# Fitting a nanobody to the loops of a cytochrome c

A protein surface that mixes greasy and polar side chains poses a double problem: a binder must cover the nonpolar groups without leaving the polar ones stripped of water and short of partners. The site studied here, on a cytochrome c from Alphaproteobacteria, was such a surface, formed largely by loops. The binder was a nanobody. All structures and outcomes were computed rather than measured, so every verdict on binding is a prediction from a modelled interface.

Target sequence: MKKRNPQKNTMITLIILSVTPFMLCPYGFAGDREVYLKNCGVCHTLSPSAARRQGPPLNQIIGRKAGSIKDFPYSDGLRSADWQWSAKTLDRWLENPQGMVPDSYMMYSEKDAKIRQQIIKFLSSNPSS

Starting nanobody: QVQLVESGGGLVQPGGSLRLSCAASGFTLSTLIMSWVRQAPGEGFEWVSSIFPKGPTLDGDSAKGRFTTSRDDAKNTLYLQMSNLQPEDTGVYYCATGMKLRDGSSEFSWGQGTQVTVSS

A model of the two together, with the target as the first chain:
Amino acid sequence: MKKRNPQKNTMITLIILSVTPFMLCPYGFAGDREVYLKNCGVCHTLSPSAARRQGPPLNQIIGRKAGSIKDFPYSDGLRSADWQWSAKTLDRWLENPQGMVPDSYMMYSEKDAKIRQQIIKFLSSNPSS
Amino acid sequence: QVQLVESGGGLVQPGGSLRLSCAASGFTLSTLIMSWVRQAPGEGFEWVSSIFPKGPTLDGDSAKGRFTTSRDDAKNTLYLQMSNLQPEDTGVYYCATGMKLRDGSSEFSWGQGTQVTVSS
């Protein structure tokens, strides 16, 4: 039985946890959510019941068929897509949406593989709740 | 150089109407998703509506049934017709779009905004 964690660095962690709203973010995951919100949150929601935005909601996106949100006005290429979203297809998509779907309306692209993996890791955690 | 210039805001009484305009230069606005967003005093941004290149619009809950987004491709201008305005509609209204820059990076562009004040 071991109940300890390496919280010997706890003094720094405890000070941080007691001082700011940042203290409510999970250790090690605050960066992933923040990276997601900075790059995706302006155009996408994480709730299907939220007000619509420029892009479709991204809740539970892993496994979803591309272009499949009802009544969303996708480009023709994305509406006719035959793949499901996965870590691999999201990585290609985020790197160059127009390379994957030439008529895509999504202008955001992310050349930094580390940032793409942070976004994908966040989305894979099913953050809608 | 990309520019978005909002205009048409003002002071109206509850139940009134306003038409906002967004003149775009440096790009053809009909090739991109164009959006209206607003910010009330002390609040974050709220997505009001979007118009897609082929013409369909998506409206946020606050705009549904009261606001109409349209564009005039010949004038490269986006419009927001607002009706039955209420005090909760008070805020600065921006038109906005995502753009891909020459270096391959992305930018979300918006203008300086136009103030709408609904007050009796």

Residues are numbered sequentially along each chain, not by an antibody scheme. All mutations were in the binder, and each variant was built from and compared with the reference, the best design up to that point.

In the starting model, the binder's CDR2 loop lay against target Phe72, Pro73 and Tyr105, with its Lys54 forming a salt bridge to target Asp76. CDR1 reached target Gln54, and CDR3 ran along target Met107 to Ser109.

## 1. p.Phe52Tyr, p.Arg102Ser and p.Ser106Pro

This variant was predicted to be a far weaker binder than the reference, and it had no reliable pose. Binder Phe52 had rested on target Phe72, Pro73 and Tyr105, while Arg102 had no stable partner. Binder Ser106 had hydrogen-bonded to the backbone of target Met107 and Ser109. Proline has neither a hydroxyl nor a backbone NH, which may explain the loss.

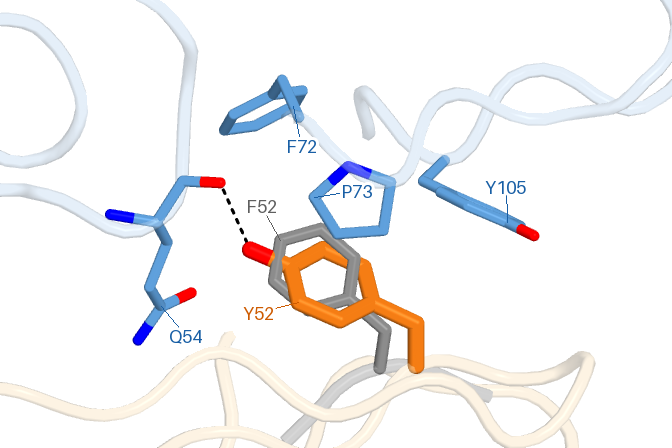
Binder p.Phe52Tyr beside target Gln54, Phe72, Pro73 and Tyr105, with the old side chain gray, the new one orange and target residues blue. These views use one predicted model apiece and draw its polar contacts as dashes; only those that persist from model to model count as bonds in the text.

## 2. p.Ser50Arg, p.Phe52Ala and p.Ser106Asp

Predicted binding deteriorated sharply, again without a dependable pose. Alanine removed the ring at binder position 52, arginine added bulk where Ser50 had just grazed target Gln54, and aspartate introduced charge where Ser106 had met target backbone. Any of these could have been responsible.

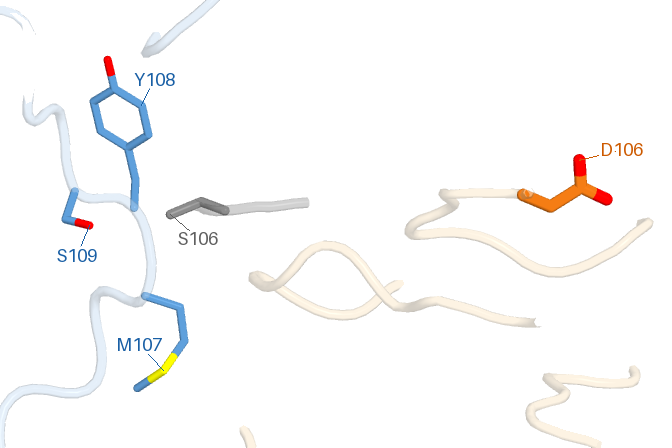
Binder p.Ser106Asp, laid onto the earlier pose, with target Met107, Tyr108 and Ser109.

## 3. p.Lys54Arg and p.Leu58Tyr

This pair was a heavy loser for predicted binding, and its placement was uncertain. Arginine kept the charge that binder Lys54 had offered target Asp76, but changed its geometry. Tyrosine may have been a poor fit where binder Leu58 had nestled against target Arg52, Phe72 and Pro73.

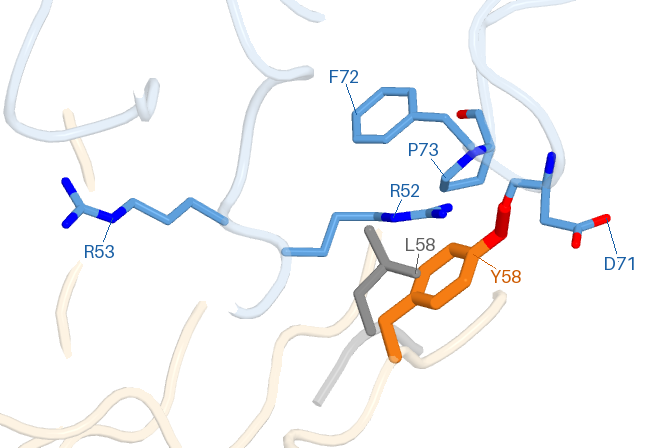
Binder p.Leu58Tyr near target Arg52, Phe72 and Pro73.

## 4. p.Ser50His, p.Pro53Glu and p.Leu58His

The variant was modelled as a much weaker binder, with no trustworthy pose. Binder Pro53 had lain against target Tyr105. Replacing both it and Leu58 with polar residues probably spoiled nonpolar packing, and histidine at 50 may have crowded target Gln54.

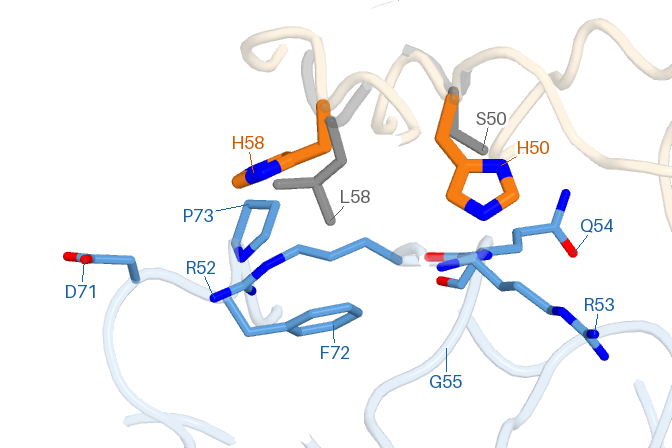
Binder p.Leu58His and p.Ser50His, laid onto the earlier pose, near target Gln54, Phe72 and Pro73.

## 5. p.Ser35Asn and p.Leu101Trp

Expected binding fell steeply, and no pose could be assigned with confidence. Binder Ser35 had hydrogen-bonded to target Gln54, which asparagine could in principle also do, and Leu101 had made no lasting contact. The contacts did not explain the result.

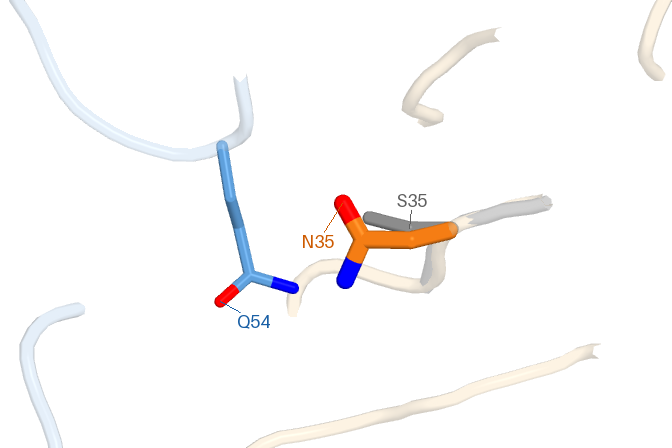
Binder p.Ser35Asn, laid onto the earlier pose, beside target Gln54.

## 6. p.Pro56Ala, p.Gly98Leu and p.Met99Ile

These mutations made a winner for predicted binding. Binder Gly98 had hardly reached target Met107, whereas leucine, in a shifted pose, packed against both Met107 and Tyr108. Binder Ala56 retained proline's contact with target Pro73, and Ile99 gave up methionine's faint touch on Met107. Added nonpolar burial at 98 was a plausible cause, though it was not isolated. All three mutations were carried into the new reference.

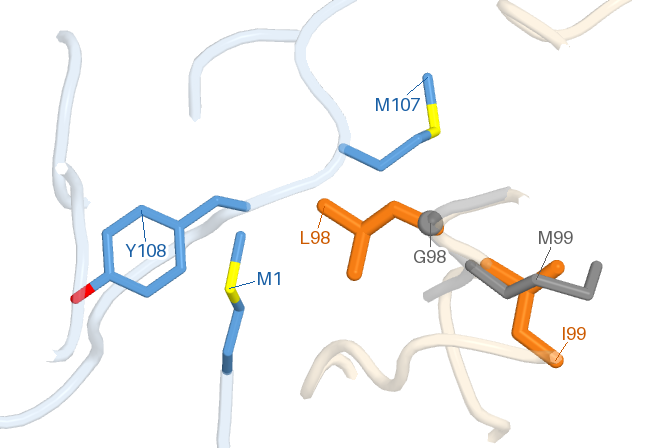
Binder p.Gly98Leu and p.Met99Ile with target Met107 and Tyr108, the old binder laid onto the new pose.

## 7. p.Pro53Leu, p.Asp59Ile and p.Leu98Tyr

This variant was computed to bind far more weakly than the reference. Binder Leu53 still met target Tyr105, and position 59 remained without a steady partner. Binder Tyr98 kept target Met107 but exchanged Tyr108 for Cys43. The backbone of binder Asp103 and Gly104 lost its hydrogen bonds to target Lys111 and Ser109, suggesting that the larger ring had disturbed CDR3.

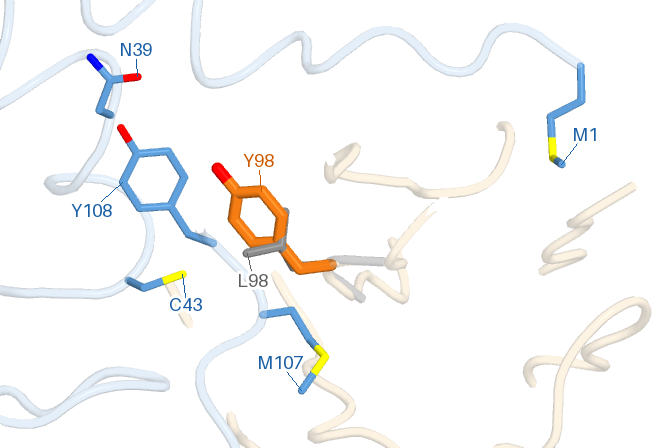
Binder p.Leu98Tyr near target Cys43, Met107 and Tyr108.

## 8. p.Phe52Tyr and p.Leu101Trp

Predicted binding improved. Binder Tyr52 preserved the packing on target Phe72, Pro73 and Tyr105 and added a hydrogen bond to the backbone of target Gln54, while Trp101 only brushed target Lys2. As the pose shifted, binder Lys100 gained a hydrogen bond to target Asn96, and Ser106 lost its bond to the target Met107 backbone.

Tyrosine seemed suited to a nonpolar patch with a polar edge. Both mutations had appeared in much poorer variants (1 and 5), so their value evidently depended on the surrounding sequence. Both joined the reference.

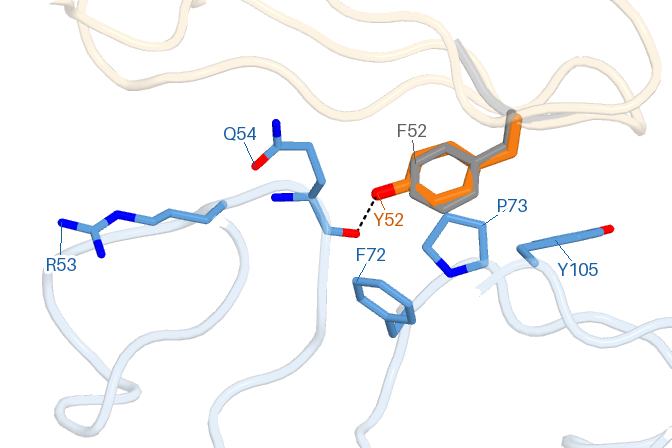
Binder p.Phe52Tyr among target Gln54, Phe72, Pro73 and Tyr105.

## 9. p.Tyr52Trp and p.Phe108Leu

The pair lost badly in predicted binding and yielded no reliable pose. Tryptophan was bulkier than binder Tyr52 and lacked its hydroxyl, while leucine removed the ring that binder Phe108 had set against target Val42. Either change may have cost the fit.

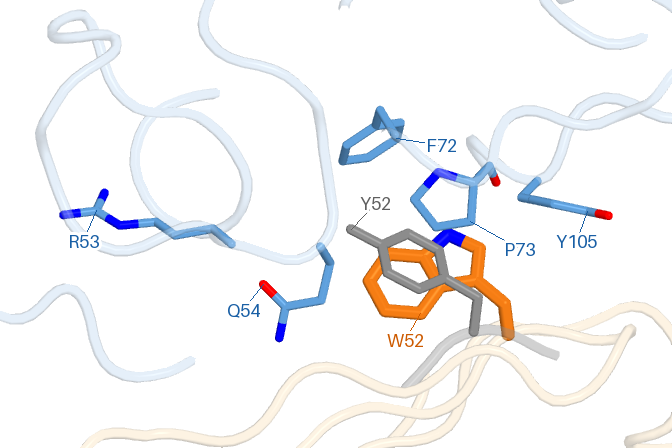
Binder p.Tyr52Trp near target Gln54, Phe72, Pro73 and Tyr105.

## 10. p.Ile33Val and p.Ser35Asn

This variant was predicted to be about as effective a binder as the reference, which was retained. Binder Ser35 had by now only grazed target Gln54, and asparagine restored a hydrogen bond. Binder Val33 kept isoleucine's contact with target Tyr105 and also met Gln54. Losses elsewhere may have offset these gains, including the hydrogen bonds from binder Lys100 and Gly104 to target Asn96 and Ser109.

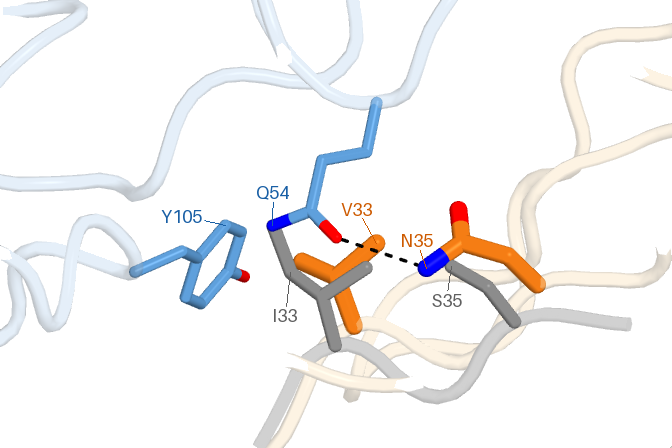
Binder p.Ile33Val and p.Ser35Asn with target Gln54 and Tyr105.

## 11. p.Ser50Gly, p.Lys54Pro and p.Leu58Ala

Modelled binding deteriorated greatly. Binder Gly50, like serine, scarcely touched target Gln54. Binder Pro54 met target Tyr105 but forfeited the salt bridge to Asp76, and Ala58 no longer reached target Phe72 and Pro73. The pose moved, and binder Ala56 also left Pro73. CDR2 had apparently lost both charge pairing and packing.

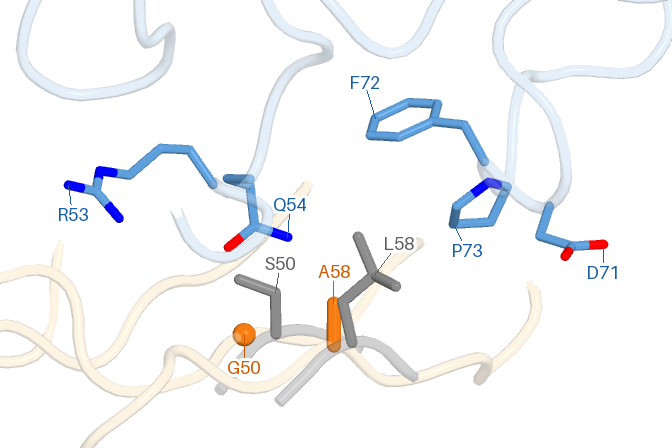
Binder p.Leu58Ala and p.Ser50Gly near target Gln54, Phe72 and Pro73.

## 12. p.Thr31Lys, p.Ile99Leu and p.Arg102Ser

These mutations were roughly neutral for predicted binding and were not kept. None of the three positions held a steady target contact before or after, which probably explained the tolerance. The pose shifted, and binder Trp110 parted from target Lys8 at no evident cost.

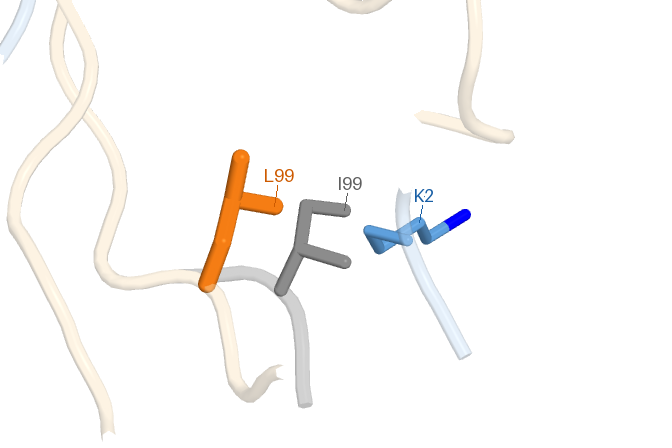
Binder p.Ile99Leu with target Lys2.

## 13. p.Glu107Arg and p.Phe108Leu

The variant was expected to be a far weaker binder. Binder Glu107 had skimmed target Lys3 and Asn9, whereas arginine formed a salt bridge with target Glu110. Binder Leu108 still touched target Val42, and CDR3 gained hydrogen bonds. However, the pose moved, separating binder Leu32, Tyr52 and Ala56 from target Met107, Phe72 and Pro73, respectively. The new polar contacts apparently could not repay the lost packing.

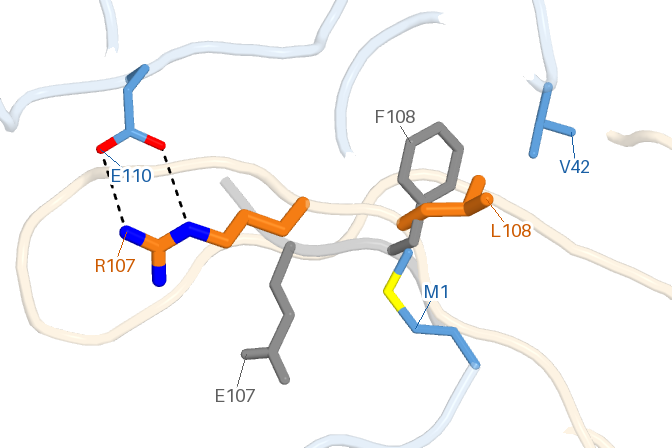
Binder p.Glu107Arg and p.Phe108Leu with target Val42 and Glu110, the old binder laid onto the new pose.

## 14. p.Ser50Gln, p.Leu58Trp and p.Phe108Ser

Predicted binding dropped sharply. Binder Gln50 hydrogen-bonded to target Gln54, and Trp58 extended leucine's packing to target Arg52 and Gln54 while bonding to the Arg53 backbone. Yet binder Ser108 abandoned target Val42. In the altered pose, binder Tyr52 lost its Gln54 hydrogen bond and its Phe72 contact, and Leu32 left target Met107. The larger side chains may have won their contacts by displacing others.

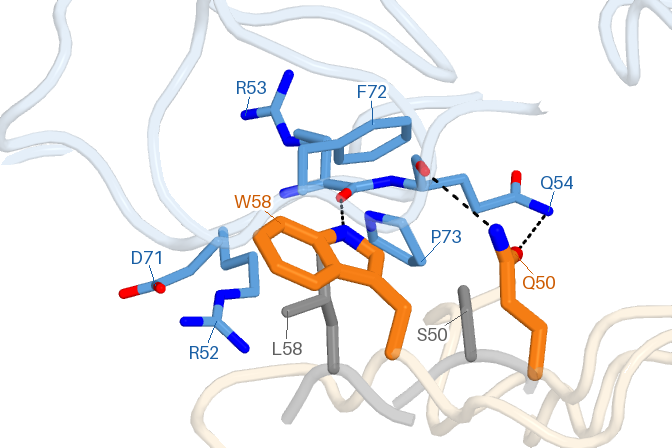
Binder p.Leu58Trp and p.Ser50Gln near target Arg52, Arg53, Gln54, Phe72 and Pro73.

## 15. p.Pro53Val and p.Asp59Leu

This pair was a heavy loser in the binding prediction, with no credible pose. Binder Asp59 had only brushed target Arg52. Valine could offer target Tyr105 a nonpolar surface, as binder Pro53 had, but not proline's backbone restraint, which may have helped shape CDR2.

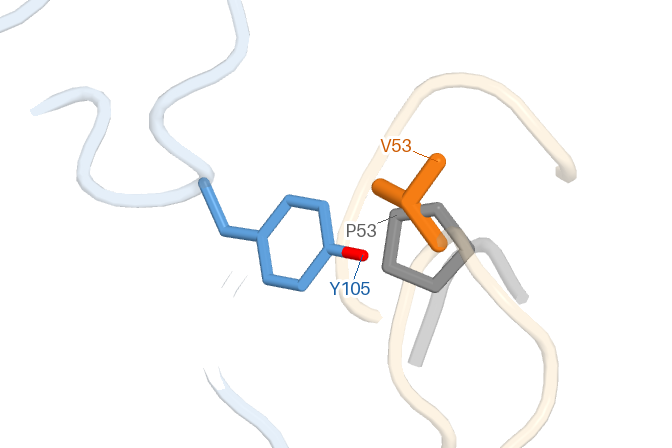
Binder p.Pro53Val, laid onto the earlier pose, beside target Tyr105.

## 16. p.Ser35Asn and p.Lys100Pro

This variant was predicted to be a stronger binder and became the reference. Binder Asn35 turned serine's marginal contact with target Gln54 into a hydrogen bond with packing, and in the shifted pose binder Ser50 also settled against Gln54. Binder Pro100 surrendered lysine's hydrogen bonds to target Asn96 and Gln98 but stayed on Met107, perhaps stiffening CDR3. Asn35 had also appeared in a much poorer variant (5) and a neutral one (10), so it could not be credited alone.

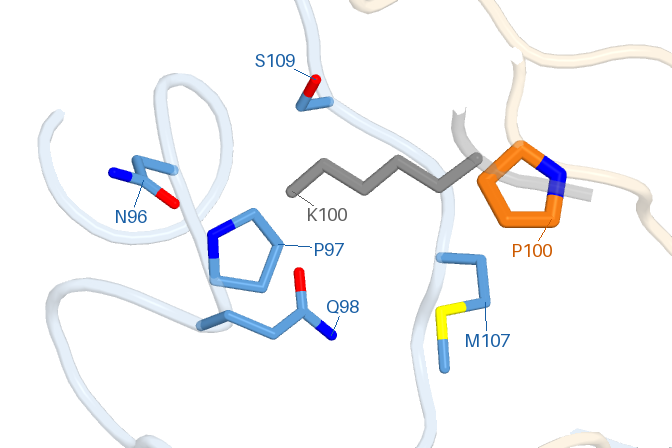
Binder p.Lys100Pro near target Asn96, Gln98 and Met107.

## What the target asked of a binder

Variant 16 was the best design overall, with a confidently modelled interface and predicted binding far better than at the start. It carried p.Ser35Asn, p.Phe52Tyr, p.Pro56Ala, p.Gly98Leu, p.Met99Ile, p.Lys100Pro and p.Leu101Trp.

Final nanobody: QVQLVESGGGLVQPGGSLRLSCAASGFTLSTLIMNWVRQAPGEGFEWVSSIYPKGATLDGDSAKGRFTTSRDDAKNTLYLQMSNLQPEDTGVYYCATLIPWRDGSSEFSWGQGTQVTVSS

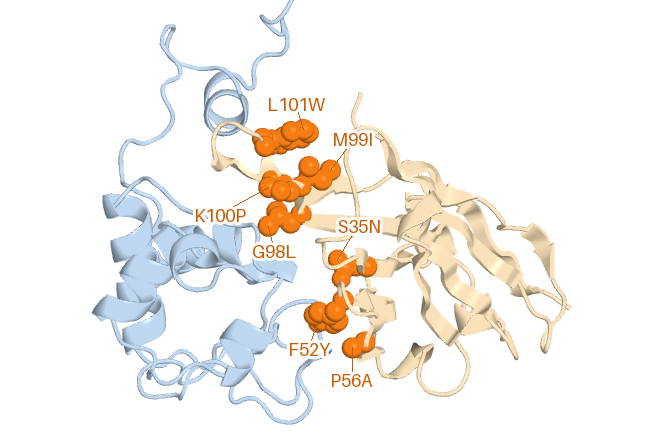
The final complex, with the target pale blue, the binder pale orange and side chains that differ from the start as orange spheres.

No mutation was tested alone, so the preferences at individual positions remained inferences. Against target Phe72, Pro73 and Tyr105, the predictions favored a close-fitting CDR2: tyrosine at binder position 52, proline at 53, a small residue at 56 and leucine at 58, with Lys54 paired to target Asp76. Target Gln54 was best served by hydrogen bonds from binder Asn35 and Tyr52, with Ile33, Trp47 and a small Ser50 packed around it.

On target Met107, the predictions favored nonpolar side chains at binder positions 32, 98 and 100, with Leu98 also covering target Tyr108. Binder Phe108 covered target Val42 and Cys43, while the backbone of Asp103 and Gly104 bonded to target Lys111 and Ser109.

Every variant that replaced binder Ser50, Pro53, Lys54, Leu58, Ser106 or Phe108 fared far worse. The predictions therefore favored leaving these residues in place, and avoiding bulk or new polar contacts that came at the expense of packing on target Phe72, Pro73 and Met107.